The target is a phage protein.

Target sequence: MSYSTVVSVWPGEKSEELEELQNAYGSGPVIWNDMAVRYLGMARNSYTWEIDKVWPLPKRMDIPEHNRAVLAMTYDNMIVVREDYARAAQCIRQYLIDFPADERYVNHWPRIAEIFESNPESPAIGLWLTSVCENPFTGEWNEDADEYDQPDWSKYWNVFEWLDAGTSKGE

Starting binder: SIREALKEAIEEIKEEIKEEYREARREGDHPPISGGRMFKKFAKKAKEAYEEKKEELGEDISLEELAEIVLEVAF

Computed backbone of the complex, before any changes:
């Protein structure tokens, strides 16, 4: 019933849904669990009660960069700019080597990597992780115009720039 | 059953959290992990509902089983 959506983003202009992926568990929860188990010594699904310990992990430098990058891509207002699509796919592919998909659970990261590898034409891609939350790449519904307003694009972060340089904006 | 009662209660919490998330977005304060903050609040509310239903019904479940319900409802 829930879904994740890969979103094409034109900062300052618009966003469009690129692909829906059924079962939102296969996006954020998969990697949050993998990171919590491997790097925090937690039991499976225990990150549910201590998720604030997972969020700092992209800045913990003893964790491989590719795993830190994939985790950071799950943050609400993060985007991958087109010049980094190949890098994002490589990070996802290496994450999947480190954490092979478990057949018992849906895992969308192989498909997300394929989407990046196809080099979509939009200048950026974002992840709307769960249909439970509103789309982070639109503004509010505008009843007068019968359309969504634009979000404040100044609040969005280039994920690899943020990862490489620190967290000064949005912290 | 406590599992059924918790699923209902957690579904109600989900709807409340959706509205709080919309409000946070309207204010324009979006730290990189704003959705994560809402998930943390959701998990806390779910744990409070668990303690309430456990007392009310005199039944129990493990925290692992509760986490499964929370994740099923949230995702």
């Amino acid at each position: 019933m829930s879904y994740s959506t890969v979103v094409s983003v034109w900062p300052g202009e618009k966003s469009e849904e690129l692909e829906e992926l059924q079962n939102a568990y296969g996006s954020g929860p998969v990697i949050w669990n993998d990171m919590a188990v491997r790097y925090l010594g937690m039991a499976r699904n225990s990150y549910t009660w201590e998720i604030d310990k997972v969020w700092p992990l992209p800045k913990r430098m003893d964790i491989p960069e590719h795993n830190r990058a994939v985790l950071a891509m799950t943050y609400d207002n993060m985007i991958v700019v087109r010049e980094d699509y190949a890098r994002a796919a490589q990070c996802i592919r290496q994450y999947l080597i480190d954490f092979p998909a478990d057949e018992r659970y849906v895992n969308h990261w192989p498909r997300i990597a394929e989407i990046f590898e196809s080099n979509p034409e939009s200048p950026a891609i974002g992840l709307w992780l769960t249909s439970v939350c509103e789309n982070p790449f639109t503004g509010e519904w505008n009843e007068d115009a019968d359309e969504y307003d634009q979000p404040d694009w100044s609040k969005y972060w280039n994920v690899f720039e943020w990862l490489d340089a620190g967290t000064s904006k949005g912290e | 059953s406590i599992r059924e009662a918790l699923k209902e209660a957690i579904e109600e919490i989900k709807e409340e959290i959706k509205e709080e998330y919309r409000e946070a977005r309207r204010e324009g304060d979006h730290p990189p992990i704003s959705g994560g903050r809402m998930f943390k609040k959701f998990a806390k509310k779910a744990k409070e509902a668990y303690e309430e239903k456990k007392e009310e019904l005199g039944e129990d479940i493990s925290l692992e089983e509760l986490a499964e319900i929370v994740l099923e409802v949230a995702f």

The structures here are computed, so every effect on binding is a prediction rather than a measurement.

We begin with p.Lys18Gln + p.Arg25Gly in the binder's first helix, where Lys18 rests against target Val132 and Arg25 hydrogen-bonds to the backbone of target Asn135 and Thr138. With both applied, predicted binding is maintained, and the starting design stays as the template. Gln18 adds a backbone bond to Val132, while Gly25 loses contact. The pose shifts, bringing binder Pro31 against target Met78, Trp157 and Trp162, which may compensate.

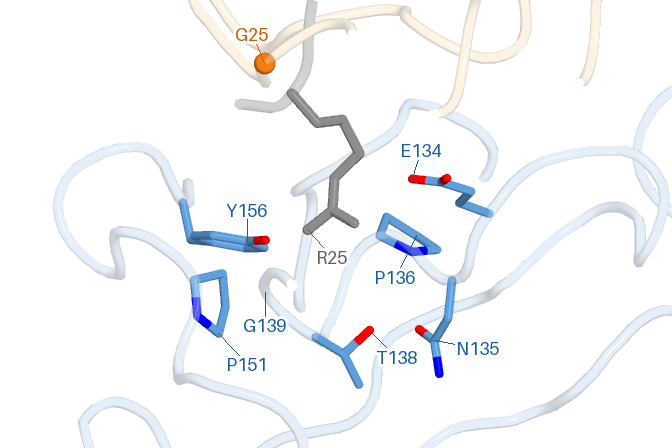
p.Arg25Gly near target Asn135 and Thr138, with the old side chain gray, the new orange and target residues blue. Here and below, any dashes link polar atoms that lie close in one sampled model; a bond that most other predictions lack is treated as absent in the text.

In p.Arg25Phe + p.Ser34Pro + p.Gly36Trp, Arg25 changes along with two second-helix residues: Ser34, hydrogen-bonded to target Asp76, and Gly36, which grazes target Ile51 and Trp55. Predicted affinity is retained, and the template stands. Phe25 meets target Pro136, and Trp36 lies among target Trp32, Ile51, Trp55 and Tyr75. Lost hydrogen bonds may cancel the added packing.

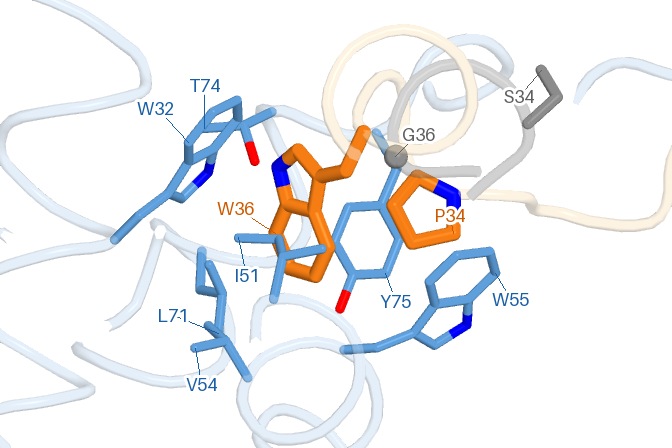
p.Gly36Trp and p.Ser34Pro, with target Trp32, Ile51, Trp55 and Tyr75.

Nearby, p.Gly35Leu replaces a glycine whose backbone bonds to target Asp76. It yields a binder expected to grip far more firmly, which becomes the template. Leu35 contacts target Trp32 and Asp76, probably filling hydrophobic space that glycine leaves empty.

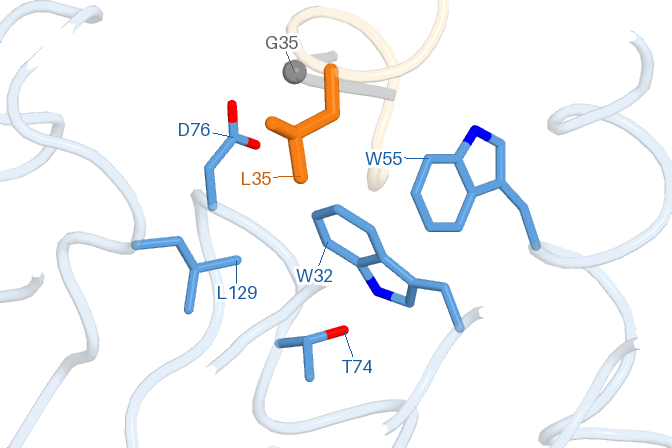
p.Gly35Leu among target Trp32, Trp55 and Asp76.

The mutation p.His30Met alters a residue with no steady target contact, in the loop between the first two helices. Computed affinity turns out lower, so we keep histidine. Met30 only brushes target Asp76 and Lys155, and the contacts do not explain the drop.

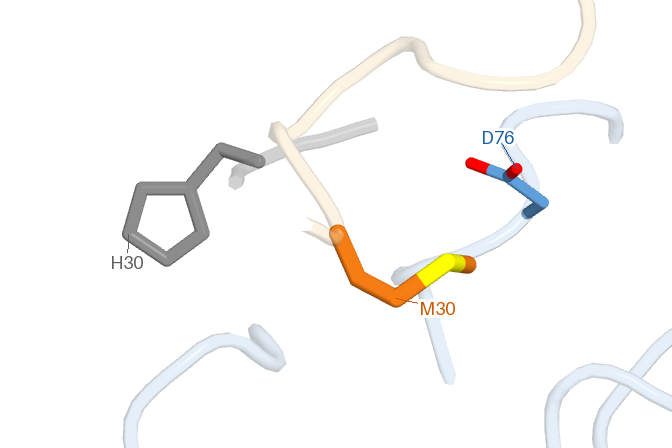
p.His30Met near target Asp76, with the old binder overlaid on the new pose.

In the third helix, p.Glu68Gln + p.Leu71Phe changes Glu68, which skims target Asn45, and Leu71, which sits against target Tyr25, Asn45 and Tyr47. The pair sharply decreases predicted affinity and is dropped. The binder can no longer be placed reliably. A rigid ring may fit poorly at 71, but neither mutation is isolated.

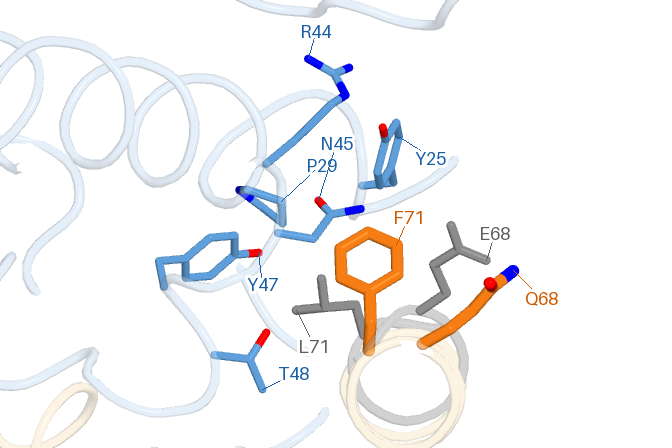
p.Leu71Phe and p.Glu68Gln, with target Tyr25, Asn45 and Tyr47.

The variant p.Pro31Glu + p.Glu68Asp replaces a loop proline lacking steady contacts and shortens the glutamate beside target Asn45. It is predicted to bind more loosely and is set aside. Asp68 hydrogen-bonds to Asn45, but Glu31 merely grazes target Asp76 and Asn77. Charge repulsion from Asp76, or a floppier loop, could be responsible.

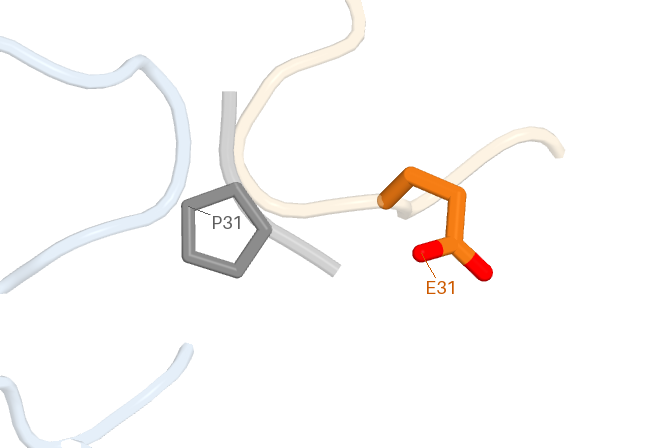
p.Pro31Glu, with the old binder overlaid on the new pose and no target residue close enough to draw.

Next is p.Tyr21Ala + p.Glu64Arg + p.Phe75Asn. Tyr21 touches target Cys133, Glu64 skims target Arg44, and the terminal Phe75 nestles among target Ala24, Tyr25, Pro29, Trp32 and Thr130. With these applied, predicted binding is greatly reduced, and the template is unchanged. Ala21 and Arg64 make no steady contact, and Asn75 keeps only Ala24, Pro29 and a backbone bond to target Ser2. Removing two interface rings is the likely cost.

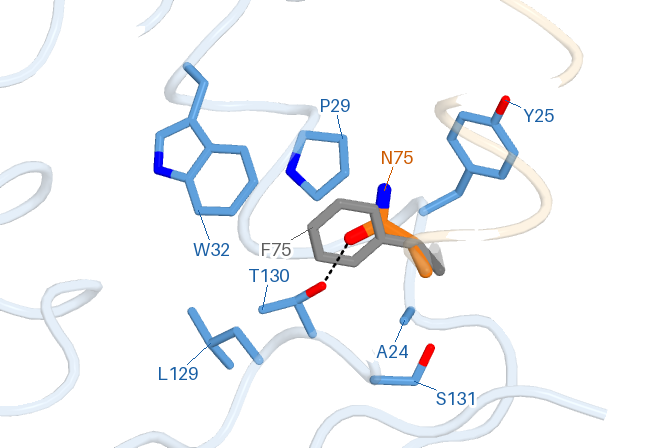
p.Phe75Asn, with target Ala24, Tyr25, Pro29, Trp32 and Thr130.

The variant p.His30Tyr + p.Pro31Ser + p.Met38Phe changes two loop residues without steady contacts and a second-helix methionine touching target Cys133. Predicted affinity improves, and all three enter the template. Tyr30 lies against target Asn77, Pro151, Asp152, Lys155 and Tyr156, with hydrogen bonds to the Asp152 backbone and Trp157. The Ser31 backbone and Arg25 now bond to Asn77, while Phe38 hardly reaches Cys133. Anchoring of the loop seems the likeliest benefit.

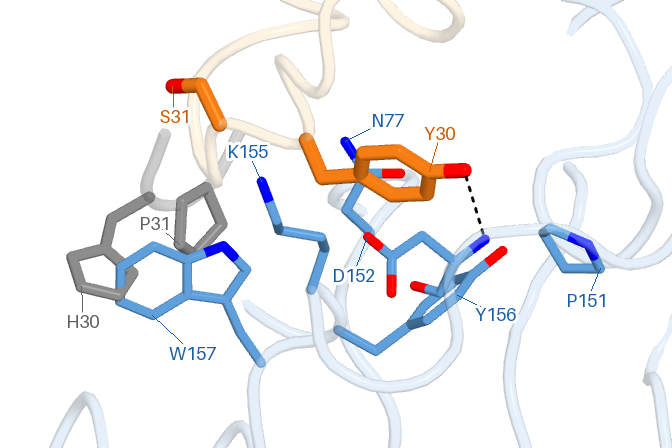
p.His30Tyr and p.Pro31Ser near target Asn77, Pro151, Asp152 and Trp157, with the old binder overlaid on the new pose.

In p.Ser31Gln + p.Leu71Tyr + p.Phe75Ser, Ser31 starts out bonded to target Asn77, Leu71 against target Tyr25 and Tyr47, and Phe75 in its hydrophobic pocket. The resulting binder is expected to grip far less firmly and is discarded. Gln31 and Tyr71 largely preserve their contacts, but Ser75 loses target Pro29, Trp32, Leu129 and Thr130. Again, a small polar residue probably underfills this pocket.

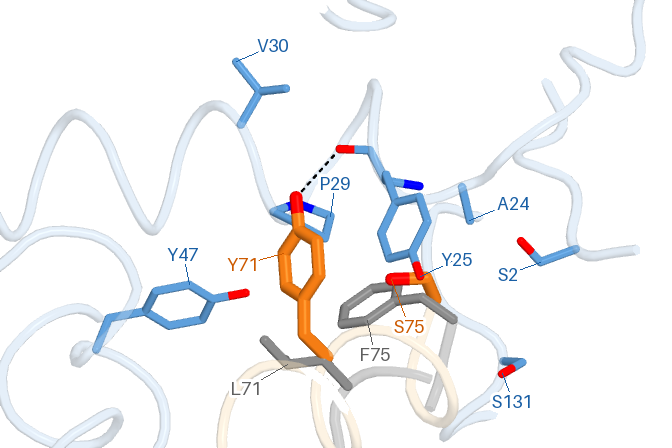
p.Phe75Ser and p.Leu71Tyr, with target Ala24, Tyr25, Pro29 and Tyr47.

Back in the loop, p.Pro32Tyr replaces a proline lying against target Trp157 and Trp162. Modeled affinity comes out lower, so proline stays. Tyr32 finds no steady partner, and binder Tyr21 loses target Asp76. Proline's compact ring probably both suits the tryptophans and shapes the loop.

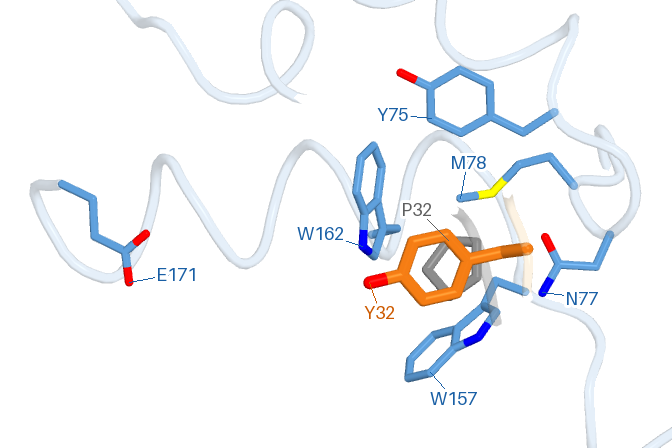
p.Pro32Tyr, with target Met78, Trp157 and Trp162.

Consider p.Tyr21Val + p.Glu68Trp. Tyr21 hydrogen-bonds to target Asp76 and contacts target Cys133 and Glu134, whereas Glu68 just brushes target Tyr25. The change greatly decreases predicted affinity and is not kept. Trp68 gains packing against Tyr25 and target Asn45, but Val21 loses contact, and binder Arg25 lets go of target Asn77 and Pro136. Like alanine, valine is probably too short at 21.

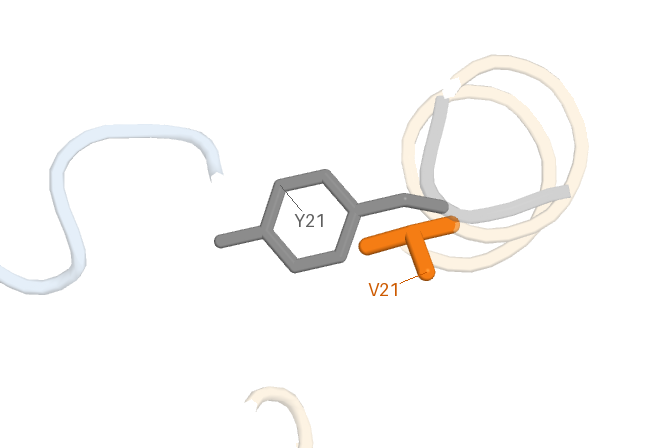
p.Tyr21Val, with the old binder overlaid on the new pose and no target residue close enough to draw.

On its own, p.Tyr30Asn replaces the ring lying between target Asn77, Pro151, Asp152, Lys155 and Tyr156. Binding is predicted to be looser, and we retain tyrosine. Asn30 keeps only Lys155, which supports the idea that Tyr30 contributes through its broad ring and hydrogen bonding.

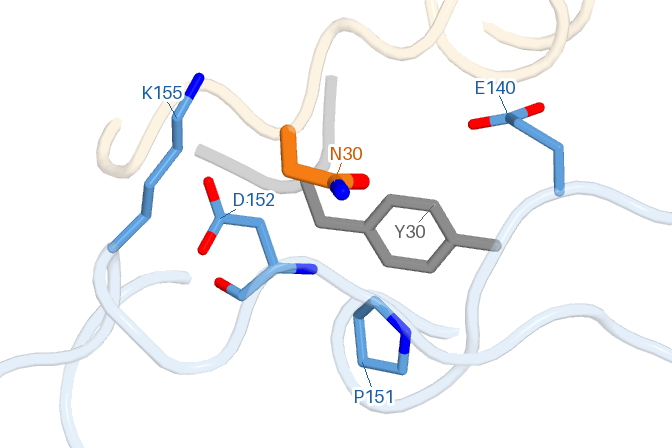
p.Tyr30Asn near target Pro151, Asp152 and Lys155, with the old binder overlaid on the new pose.

The pair p.Lys18Arg + p.Ile33Asp changes Lys18, now only skimming target Ser131, Val132 and Glu134, and the loop's Ile33, which rests on target Trp55. With these applied, predicted binding is enhanced, giving a new template. Arg18 bonds to the Ser131 backbone and forms a salt bridge with Glu134, while Asp33 hardly contacts Trp55. Arginine's ability to engage both partners plausibly explains the gain, though it is not tested alone.

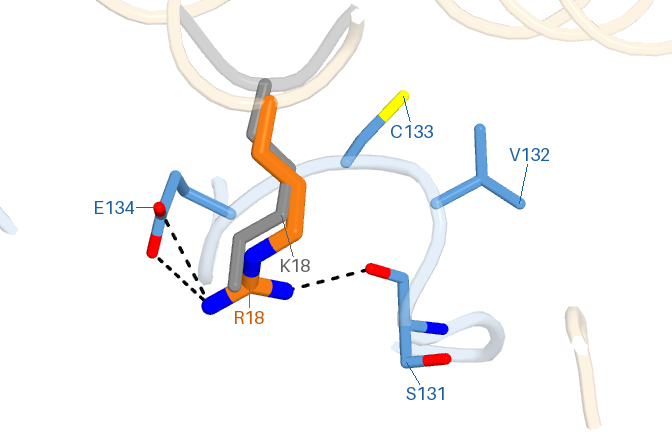
p.Lys18Arg, with target Ser131, Val132 and Glu134.

The variant p.Tyr30Ile + p.Ser31Thr + p.Phe39Leu alters the loop's anchoring tyrosine, a serine now grazing target Asn77 and Trp157, and a second-helix ring against target Thr48 and Ile51. Predicted affinity is diminished, and the template stands. Ile30 retains only Asn77, Thr31 brushes target Asp76, and Leu39 moves to target Trp32 and Val132. Losing Tyr30 could suffice, though the others may contribute.

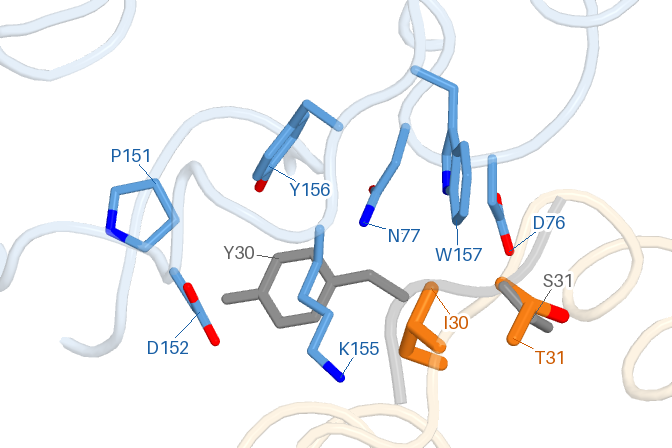
p.Tyr30Ile and p.Ser31Thr, with target Asp76, Asn77, Pro151 and Asp152.

With p.Asp33Phe, a ring replaces the aspartate that skims target Trp55. This binder is expected to grip less firmly, so aspartate stays. Phe33 reaches target Trp55, Tyr75 and Trp162, but binder Pro32 loses Trp162 and Tyr30 loses its backbone bond to target Asn77. The new packing seems to come at its neighbors' expense.

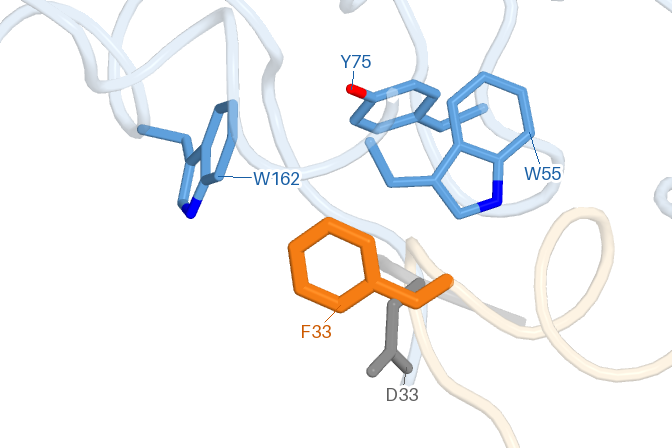
p.Asp33Phe among target Trp55, Tyr75 and Trp162.

Along the first helix, p.Ile2Leu + p.Ile10Ala + p.Arg26Lys changes two residues without steady target contacts and an arginine salt-bridged to target Glu140. Computed affinity is essentially unchanged, and so is the template. Leu2 and Ala10 remain off the interface, and Lys26 touches Glu140 without the salt bridge, suggesting that this bridge is dispensable.

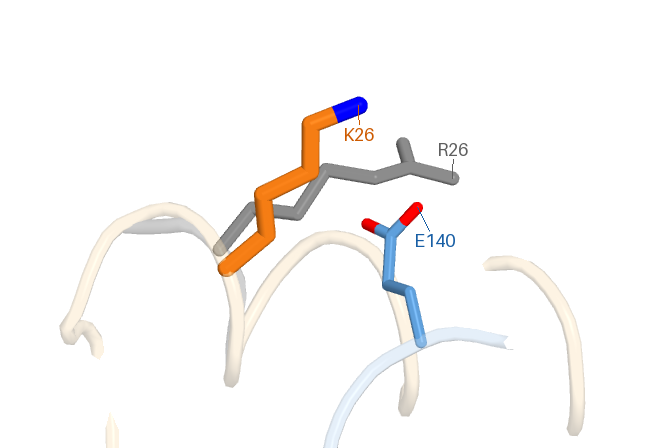
p.Arg26Lys beside target Glu140.

The mutation p.Arg25Leu replaces a side chain now hydrogen-bonded to target Asn77, Tyr156 and the Pro136 backbone. It sharply decreases predicted affinity and is dropped. Leu25 makes no steady contact, and binder Tyr30 loses target Pro151 and Asp152. Since variants carrying glycine or phenylalanine here were tolerated in the starting design, Arg25 seems to have become important once the loop was anchored.

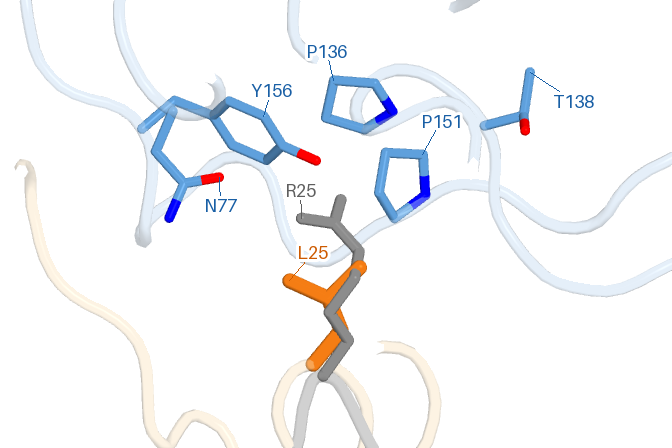
p.Arg25Leu, with target Asn77, Pro136 and Tyr156.

The variant p.Arg25Glu + p.Ser31Gly reverses that arginine's charge and trims the serine grazing target Asn77 and Trp157. It is predicted to be far looser and is set aside. Glu25 only skims target Asn135, Pro136 and Thr138, Gly31 makes little contact, and Tyr30 suffers the same losses as with Leu25. Glutamate cannot donate arginine's hydrogen bonds, a likely cause, although glycine may also loosen the loop.

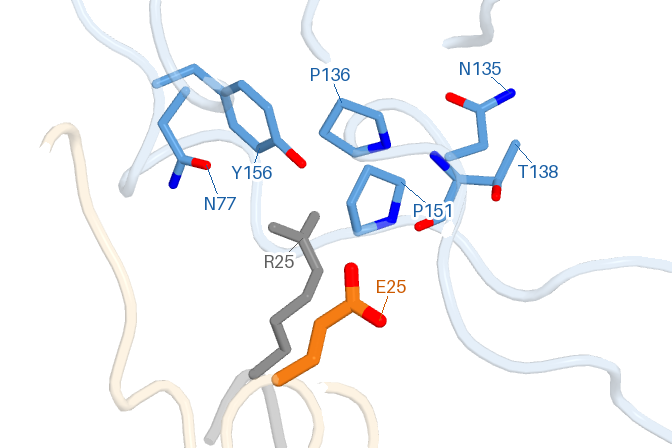
p.Arg25Glu, with target Asn77, Asn135, Pro136 and Thr138.

The best design therefore carries p.Lys18Arg + p.His30Tyr + p.Pro31Ser + p.Ile33Asp + p.Gly35Leu + p.Met38Phe. Its interface is confidently modeled, and it is predicted to bind far better than the starting design.

Final binder: SIREALKEAIEEIKEEIREEYREARREGDYSPDSLGRFFKKFAKKAKEAYEEKKEELGEDISLEELAEIVLEVAF

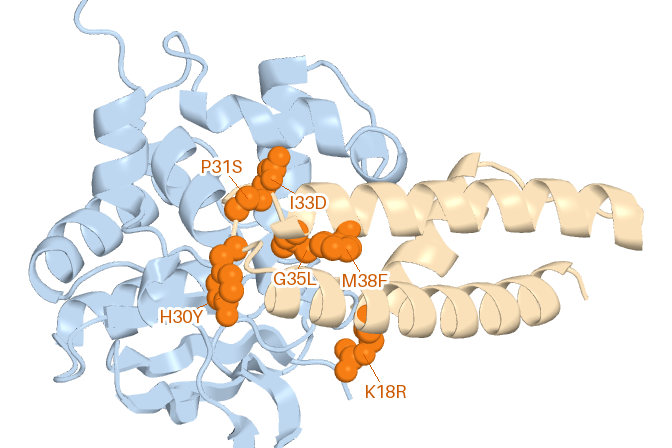
The final complex, with the target pale blue, the binder pale orange and mutated side chains as orange spheres.

For this target, the predictions favor hydrophobic anchors flanked by hydrogen-bond donors. The clearest gain is binder Leu35 against target Trp32. In the loop, they favor Tyr30 beside target Pro151 and Asp152, and Pro32 against target Trp157 and Trp162. Along the first helix, they favor Arg25 reaching target Asn77 and Tyr156 and, on evidence from combined mutations, Tyr21 at target Asp76 and Arg18 at target Glu134. Similar evidence supports keeping Phe75 in the pocket around target Pro29 and Trp32, and Leu71 against target Tyr25 and Tyr47. Binder Phe39, Ala43, Leu66 and Ala67 cover the target's Thr48 to Ile51 stretch, but are little tested.

The predictions disfavor small side chains at binder positions 21 and 75, nonaromatic replacements at 30, leucine or glutamate at 25 once the loop is anchored, and aromatic rings at 32, 33 and possibly 71. Extra contacts appear to help only when the existing anchors stay seated.